Biochemist: The target is a ChsH2 C-terminal OB-fold domain-containing protein from Pseudomonadota: MQTAESRSPETQAAPSLAVLRCGACGKPTYPASAYGCQYCGAEPERGTVEQMPARGTLRNYVTVHAPLVRDMPPPFVVGEVDFAEGIREEVLLDVASEAELAPGMTVQGVIRADAPCGDRYPLRFVPASQEVQR

The starting binder is a nanobody: QVQLVESGGGLVQPGGSLRLSCAASGFTISNARMGWYRQAPGKQRELVARFQSGYPPKYADSVKGRFTISGDNAKNTVYLQMNSLKPEDTAVYYCNAVLAGIIYGPGSYQYWGQGTQVTVSS

Predicted complex (target, then binder):
């Protein structure tokens, strides 16, 4: 008889970014649906879809107090994050306030399907502290 | 839940025509890079045609002038009109979608249909 209890962790894989890995120059383009390589112009079919960790360095952040994102009730915090291999993106930060943040800190993607607009924007980012943050 | 369902394959004589359909659910085709691929026995899967809203379609050299890819956003469906069919077109044809946007948890940004068989008998 197979133990069902040990199956749960494999269904909760960490969030990732899908990228187009160029088959000509080897560099990644985000998002994976890009029409071609942003560096060398190679056709997207010459590349492969890869996933990269949704973990990076927080560059800056701001609390948005206006309804600037469709269906996202303010206030919410947006940050600019440097991911691996030169990928930089704006992301939603799941923090109570900017007091939890500092430039240069590591942030990690998490799924928050039960957050405001979590059905549309479930990927959020949190400070990545293994001992302090839960 | 993302699904791609192909239909329209079958047996046809050389010179004939078929229209393949790929009905998409769980995403909007206007937000994806869509494609038709084919695989003959013992061969690698190859791109036949690419459709992406806002961009010109791309075709494999072997099908240019004979095949046309198109999309219908209202039906969320991509079509491959195949004319002047040749025995060399015999293959399983697969719909492919590469999604734009944020990953929502475990899963992929790339999806394939189950495939539909096209057989052109000489």
């Amino acid at each position: 008889m197979q133990t069902a209890e040990s199956r749960s962790p494999e269904t909760q894989a960490a969030p990732s970014l899908a990228v187009l890995r160029c088959g000509a120059c080897g560099k990644p383009t985000y998002p994976a649906s890009a029409y071609g390589c942003q560096y060398c112009g190679a056709e997207p079919e010459r590349g492969t879809v890869e996933q990269m960790p949704a973990r990076g360095t927080l560059r800056n952040y701001v609390t948005v107090h206006a309804p600037l994102v469709r269906d996202m009730p303010p206030p919410f915090v947006v940050g600019e994050v440097d991911f691996a291999e030169g990928i930089r993106e704006e992301v939603l930060l799941d923090v109570a306030s900017e007091a939890e943040l500092a430039p240069g800190m590591t942030v990690q993607g998490v799924i928050r399907a039960d957050a405001p607009c979590g059905d549309r924007y479930p990927l959020r980012f949190v400070p990545a502290s293994q001992e302090v943050q839960r | 839940q993302v699904q791609l369902v192909e239909s329209g394959g079958g047996l046809v004589q050389p010179g004939g025509s078929l229209r393949l359909s790929c009905a998409a659910s769980g995403f909007t085709i206007s937000n994806a890079r869509m494609g038709w691929y084919r695989q003959a026995p013992g061969k690698q899967r190859e791109l036949v045609a690419r459709f992406q809203s806002g961009y010109p379609p791309k075709y494999a050299d072997s099908v240019k002038g004979r095949f046309t890819i198109s999309g219908d956003n209202a039906k969320n469906t991509v079509y491959l009109q195949m004319n002047s069919l040749k025995p060399e077109d015999t293959a399983v044809y697969y719909c492919n979608a590469v999604l734009a946007g944020i990953i929502y948890g475990p899963g992929s940004y790339q999806y394939w249909g189950q495939g539909t068989q096209v057989t052109v008998s000489s």

Numbering each chain sequentially, how does it sit?

Structural biologist: Every structure and binding outcome here is a computer prediction, not a measurement. The binder's CDR1 Arg33 hydrogen-bonds to the target backbone at Ala32, Ser33 and Ala34. In CDR2, Arg50 and Lys58 pair with target glutamates, while Tyr55 and Pro56 meet target Tyr35. CDR3 adds mostly nonpolar contacts.

Biochemist: The first step is R50K/P106G. Arg50 forms salt bridges with target Glu43 and Glu45; Pro106 has no lasting partner. Tell me whether the variant gains or loses affinity.

Structural biologist: It loses much of its predicted affinity and cannot be placed reliably. Lysine keeps the charge but may not span both glutamates as arginine does.

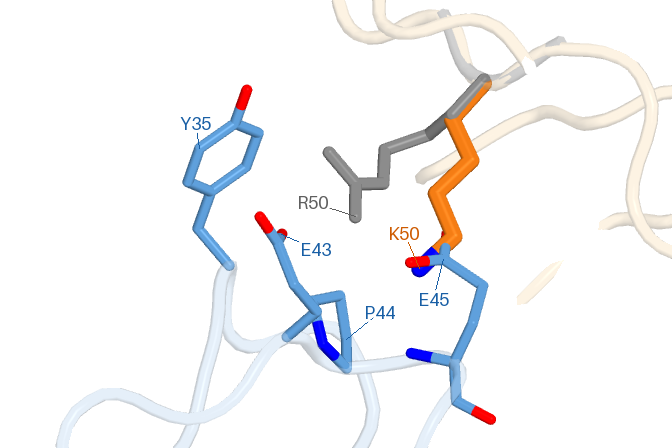
R50K overlaid on the earlier pose, with the old side chain gray, the new orange, and target Glu43, Pro44 and Glu45 blue. Throughout, dashed lines are the polar contacts of just the one model drawn; the text follows the consensus of the predictions, so the two can differ.

Biochemist: Tyr55 rests against target Tyr35, and Tyr104 against target Pro122. Does Y55N/Y104G disrupt association?

Structural biologist: Yes, modelled association is severely disrupted, with no dependable pose. Losing either ring could remove important packing.

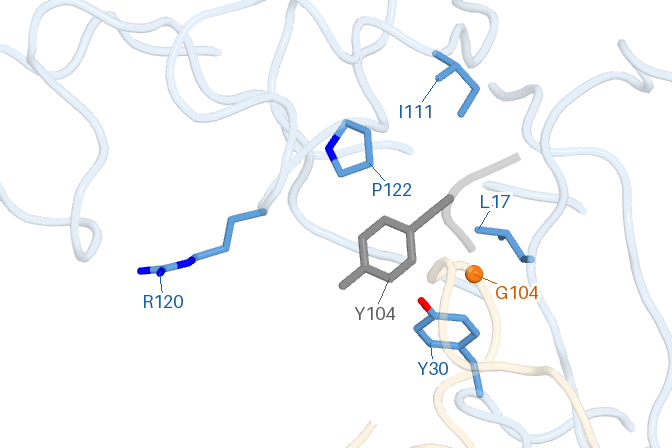
Y104G overlaid near target Ile111 and Pro122.

Biochemist: R50N/A100H/P106F replaces the bridging arginine, the free proline and Ala100, which grazes target Ser33. What's the verdict?

Structural biologist: Unfavorable: much weaker predicted binding, and no clear placement. Neutral asparagine cannot form salt bridges, a likely contributor.

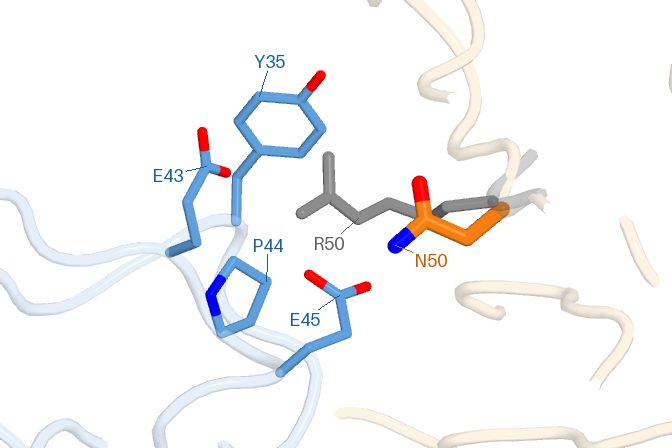
R50N overlaid near target Glu43 and Glu45.

Biochemist: What happens with R33N/V98I/Y109D? Arg33 and Val98 both contact target Ala32 and Ser33, and Tyr109 covers target Ala18.

Structural biologist: Computed affinity falls steeply, leaving the pose uncertain. Asparagine may be too short for Arg33's hydrogen bonds, though the other substitutions could matter.

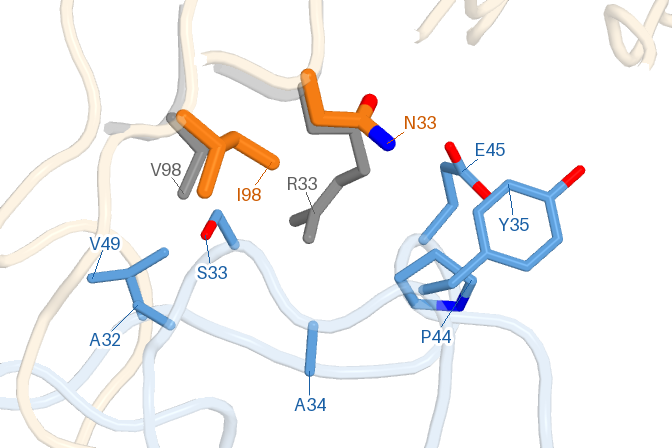
R33N/V98I overlaid near target Ala32, Ser33 and Val49.

Biochemist: Tyr55 meets target Tyr35, and Gly107's backbone hydrogen-bonds to target Gln51. Does Y55P/G107T leave affinity intact?

Structural biologist: No, predicted affinity drops sharply, without a convincing pose. Proline removes the aromatic ring and may also distort CDR2.

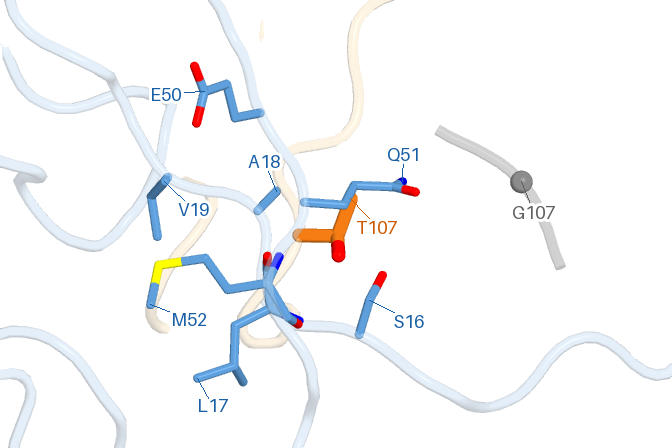
G107T overlaid near target Ala18 and Gln51.

Biochemist: Arg33 holds the target backbone, and Tyr104 lies against target Pro122. Does R33G/Y104M gain or lose affinity?

Structural biologist: It loses heavily in the prediction, and its placement is unclear. Glycine has no side chain to supply those hydrogen bonds, which plausibly contributes.

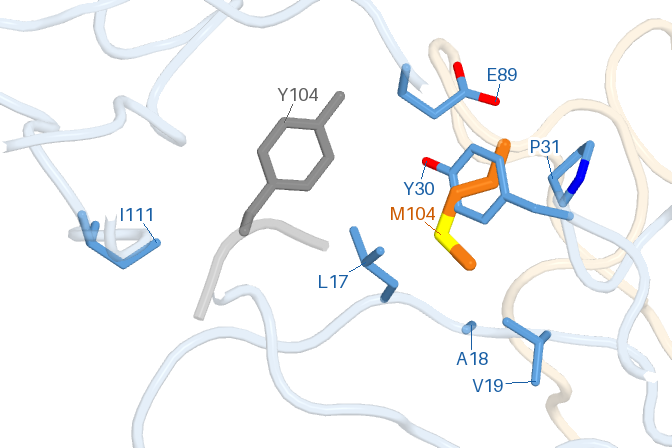
Y104M overlaid near target Tyr30 and Ile111.

Biochemist: Ile102 sits against target Leu123, while Gly105 has no stable contact. Does I102V/G105T disrupt association?

Structural biologist: No, predicted association is promoted, making this the current lead. The pose shifts, Val102 only brushes target Tyr30 and Leu123, and Thr105 finds no steady partner. These contacts don't explain the gain.

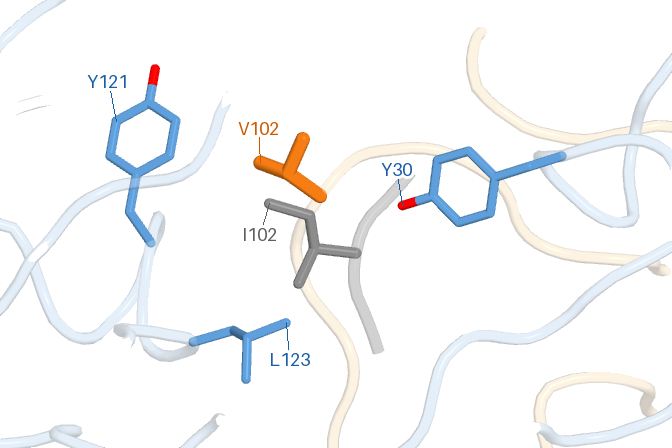
I102V beside target Tyr30 and Leu123.

Biochemist: In that lead, Tyr55 still meets target Tyr35, and Tyr104 grazes target Ile111. What's the verdict on Y55F/Y104F?

Structural biologist: Unfavorable: far weaker computed binding, with no trustworthy pose. Both rings remain, suggesting that at least one hydroxyl matters, though the contacts don't show why.

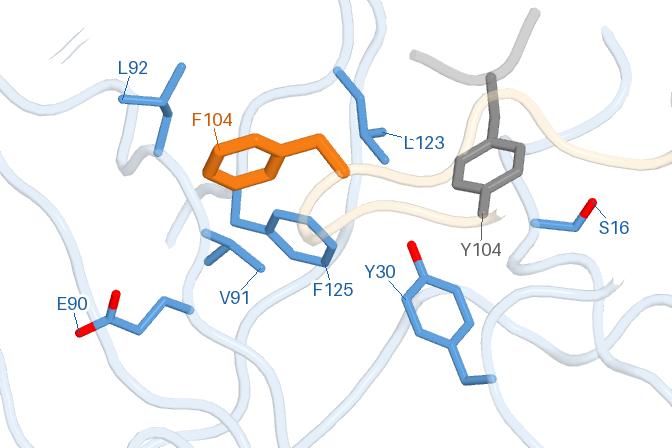
Y104F overlaid near target Tyr30 and Leu123.

Biochemist: Ala100 contacts target Pro31, Gly101 skims target Tyr30, and Tyr109 covers target Ala18 and Gln51. What happens with A100L/G101D/Y109I?

Structural biologist: Expected affinity falls a long way, and the pose is unresolved. Added bulk or charge may fit poorly where two small residues approached the target.

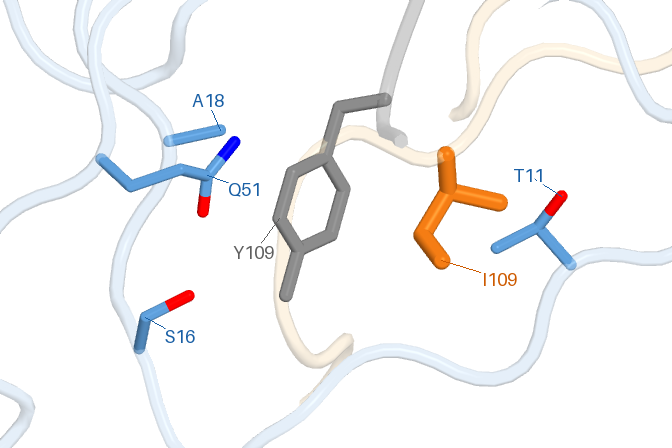
Y109I beside target Ala18 and Gln51.

Biochemist: I103V/Y109A changes that same tyrosine along with Ile103, which currently lacks a steady contact. Is affinity left intact?

Structural biologist: Predicted affinity actually increases, and this becomes the current lead. Val103 remains unengaged, while Ala109 lightly touches target Ala18 and Val49. That ring appears dispensable, but the source of the gain is unclear.

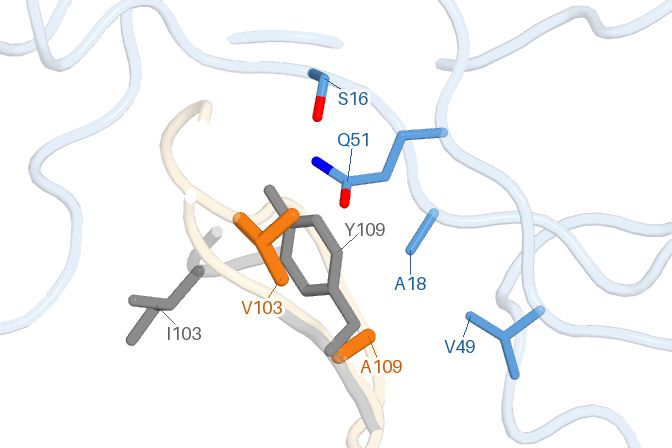
I103V/Y109A near target Ala18, Val49 and Gln51, with the old binder laid onto the new pose.

Biochemist: Tyr55 leans on target Tyr35, and Ser108 just reaches target Gln51. Tell me whether Y55A/S108A gains or loses affinity.

Structural biologist: It loses a great deal of modelled affinity, with no reliable placement. Alanine probably cannot replace the contact between the tyrosines.

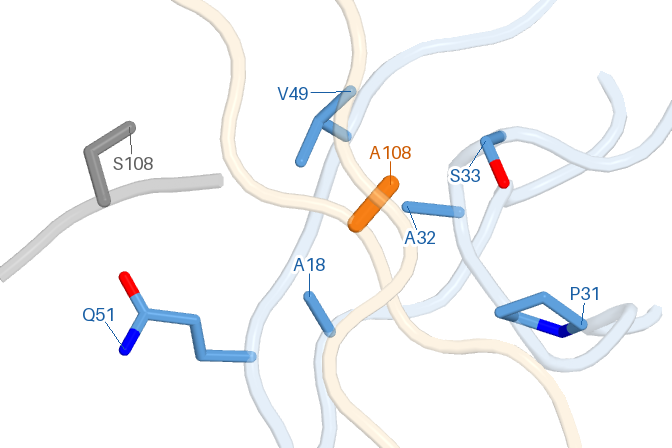
S108A overlaid near target Val49 and Gln51.

Biochemist: Leu99 grazes target Ser33, and Gly107's backbone still bonds to target Gln51. Does L99Y/G107T disrupt association?

Structural biologist: Yes, predicted association is disrupted, though less severely. Neither new residue keeps a steady contact, so the old interactions seem to be lost without compensation.

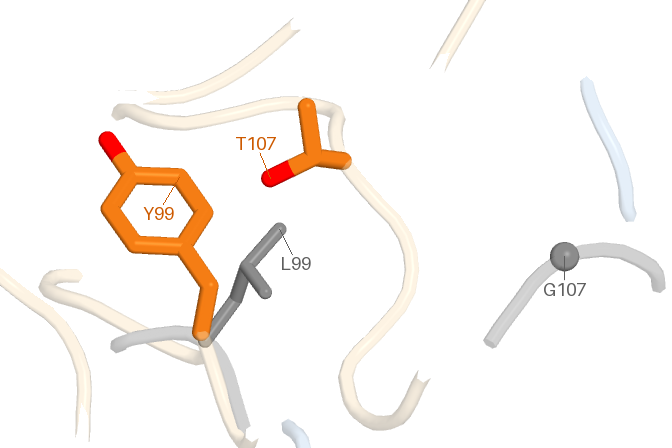
L99Y/G107T, with the old binder laid onto the new pose and no target residue close enough to draw.

Biochemist: Ala100 brushes target Pro31 and Ser33, and Gly101 brushes target Tyr30 and Pro31. What's the verdict on A100N/G101Y?

Structural biologist: Unfavorable: weaker predicted binding. Yet Asn100 hydrogen-bonds to target Ser33 and Tyr101 lies against target Pro122. Perhaps accommodating larger side chains costs more than those contacts return.

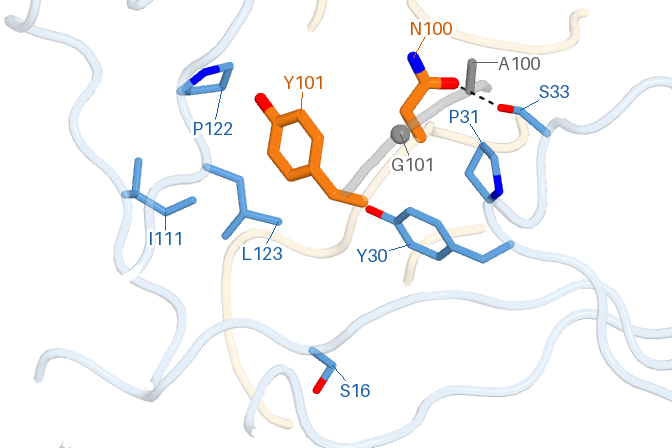
A100N/G101Y beside target Ser33 and Pro122.

Biochemist: What happens with Y55G/G101Y/T105D? Tyr55 meets target Tyr35, Gly101 skims target Tyr30 and Pro31, and Thr105 grazes target Pro15.

Structural biologist: Computed affinity plunges, and no clear pose emerges. Losing Tyr55 is again a suspect, but its effect isn't isolated.

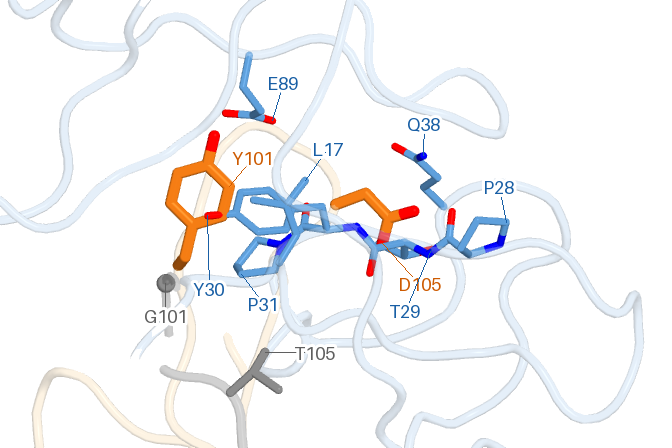
G101Y/T105D overlaid near target Tyr30 and Pro31.

Biochemist: Thr105 grazes target Pro15, Pro106 is unengaged, and Gly107 bonds to target Gln51. Does T105P/P106G/G107E leave affinity intact?

Structural biologist: Modelled affinity actually increases, so this is now the current lead. Pro105 settles against target Ala13 and Ala14, while Gly106 and Glu107 make no lasting contact. Proline's nonpolar ring suits those alanines and may help offset the lost hydrogen bond, though all three substitutions could reshape the loop.

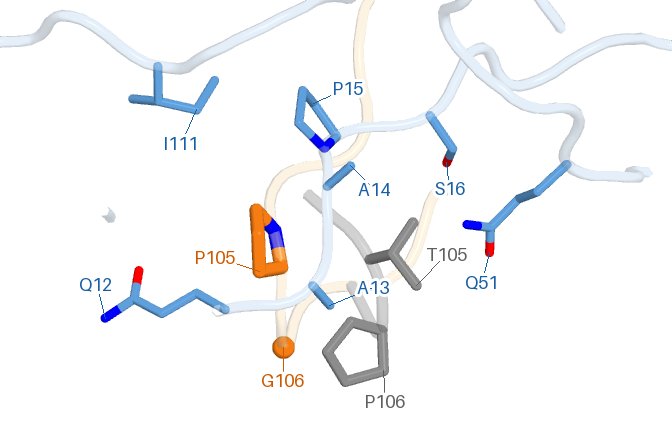
T105P/P106G beside target Ala13, Ala14 and Pro15.

Biochemist: V98Y/P105W replaces that proline and Val98, which nestles against target Ala32, Ser33 and Val49. Does it gain or lose affinity?

Structural biologist: The prediction is a large loss, without a dependable pose. Big aromatic rings may crowd either site.

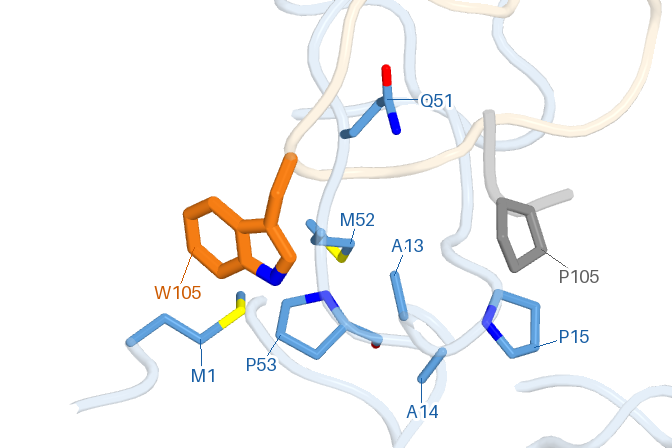
P105W overlaid near target Ala13 and Ala14.

Biochemist: Leu99 skims target Ala32 and Ser33, and Pro105 meets the target alanines. Val103 now shares a backbone hydrogen bond with target Ser16 and contacts target Gln51. Does L99P/V103I/P105A disrupt association?

Structural biologist: Yes, predicted association is badly disrupted, and placement is uncertain. Adding one proline and removing another may bend CDR3 away from its partners.

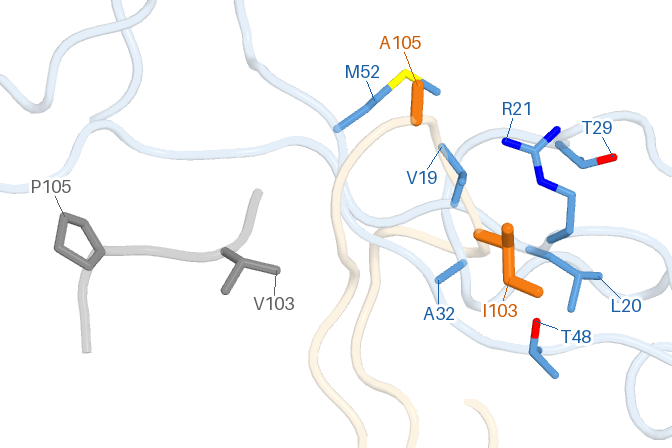
V103I/P105A overlaid near target Val19, Leu20 and Arg21.

Biochemist: Pro56's backbone hydrogen-bonds to target Tyr35, and Tyr104 rests against target Ile111 and Pro122. What's the verdict on P56G/Y104F?

Structural biologist: Unfavorable: much weaker expected binding, with no settled pose. Glycine may loosen CDR2, and Tyr104's hydroxyl may matter, since both variants containing Y104F fare badly.

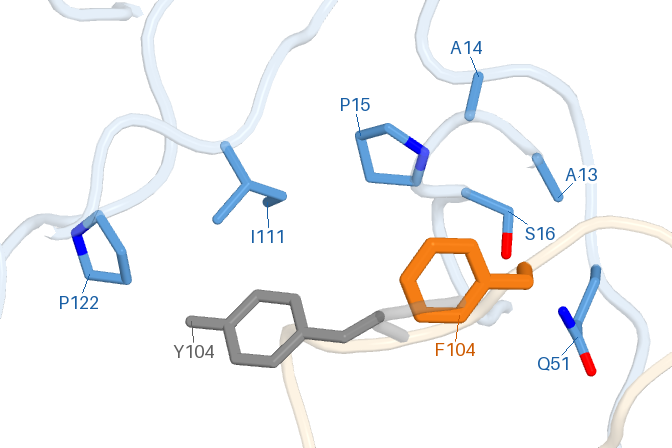
Y104F overlaid near target Ile111 and Pro122.

Biochemist: Which design is best overall?

Structural biologist: The one carrying I102V/I103V/G105P/P106G/G107E/Y109A, which has a confidently modelled interface and is predicted to bind far better than the start: QVQLVESGGGLVQPGGSLRLSCAASGFTISNARMGWYRQAPGKQRELVARFQSGYPPKYADSVKGRFTISGDNAKNTVYLQMNSLKPEDTAVYYCNAVLAGVVYPGESAQYWGQGTQVTVSS

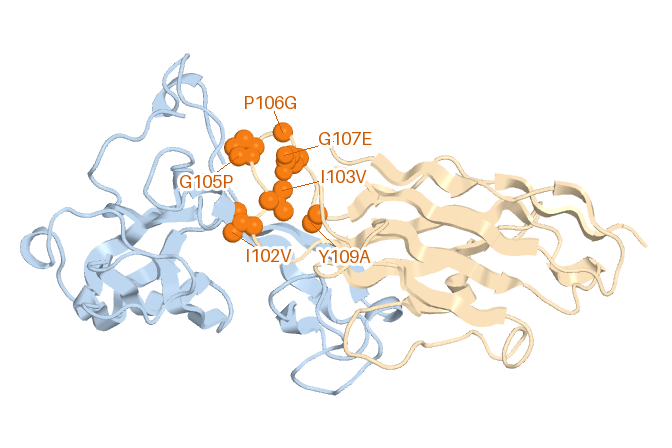
The final complex, with the target pale blue, the binder pale orange, and side chains that differ from the start as orange spheres.

Biochemist: So what does this target want from a binder?

Structural biologist: The predictions favor keeping the original CDR1 and CDR2 contacts. Arg33 and Gln52 supply hydrogen bonds to the backbone around target Ser33. Arg50 and Lys58 offer positive charge to the patch formed by target Glu43 and Glu45, with framework Leu47 alongside. Tyr55 and Pro56 engage target Tyr35.

In CDR3, they favor compact nonpolar side chains: Val98 by target Val49, Val102 by target Leu123, Val103 by target Gln51, and Pro105 by target Ala13 and Ala14. They also favor small residues at binder positions 100 and 101, and Tyr104 against target Ile111 and Pro122.

Every step combines substitutions, so individual preferences remain inferences. Still, the predictions argue against replacing Arg33, Arg50, Tyr55 or Tyr104, even conservatively, and against adding bulk at binder positions 98 to 101.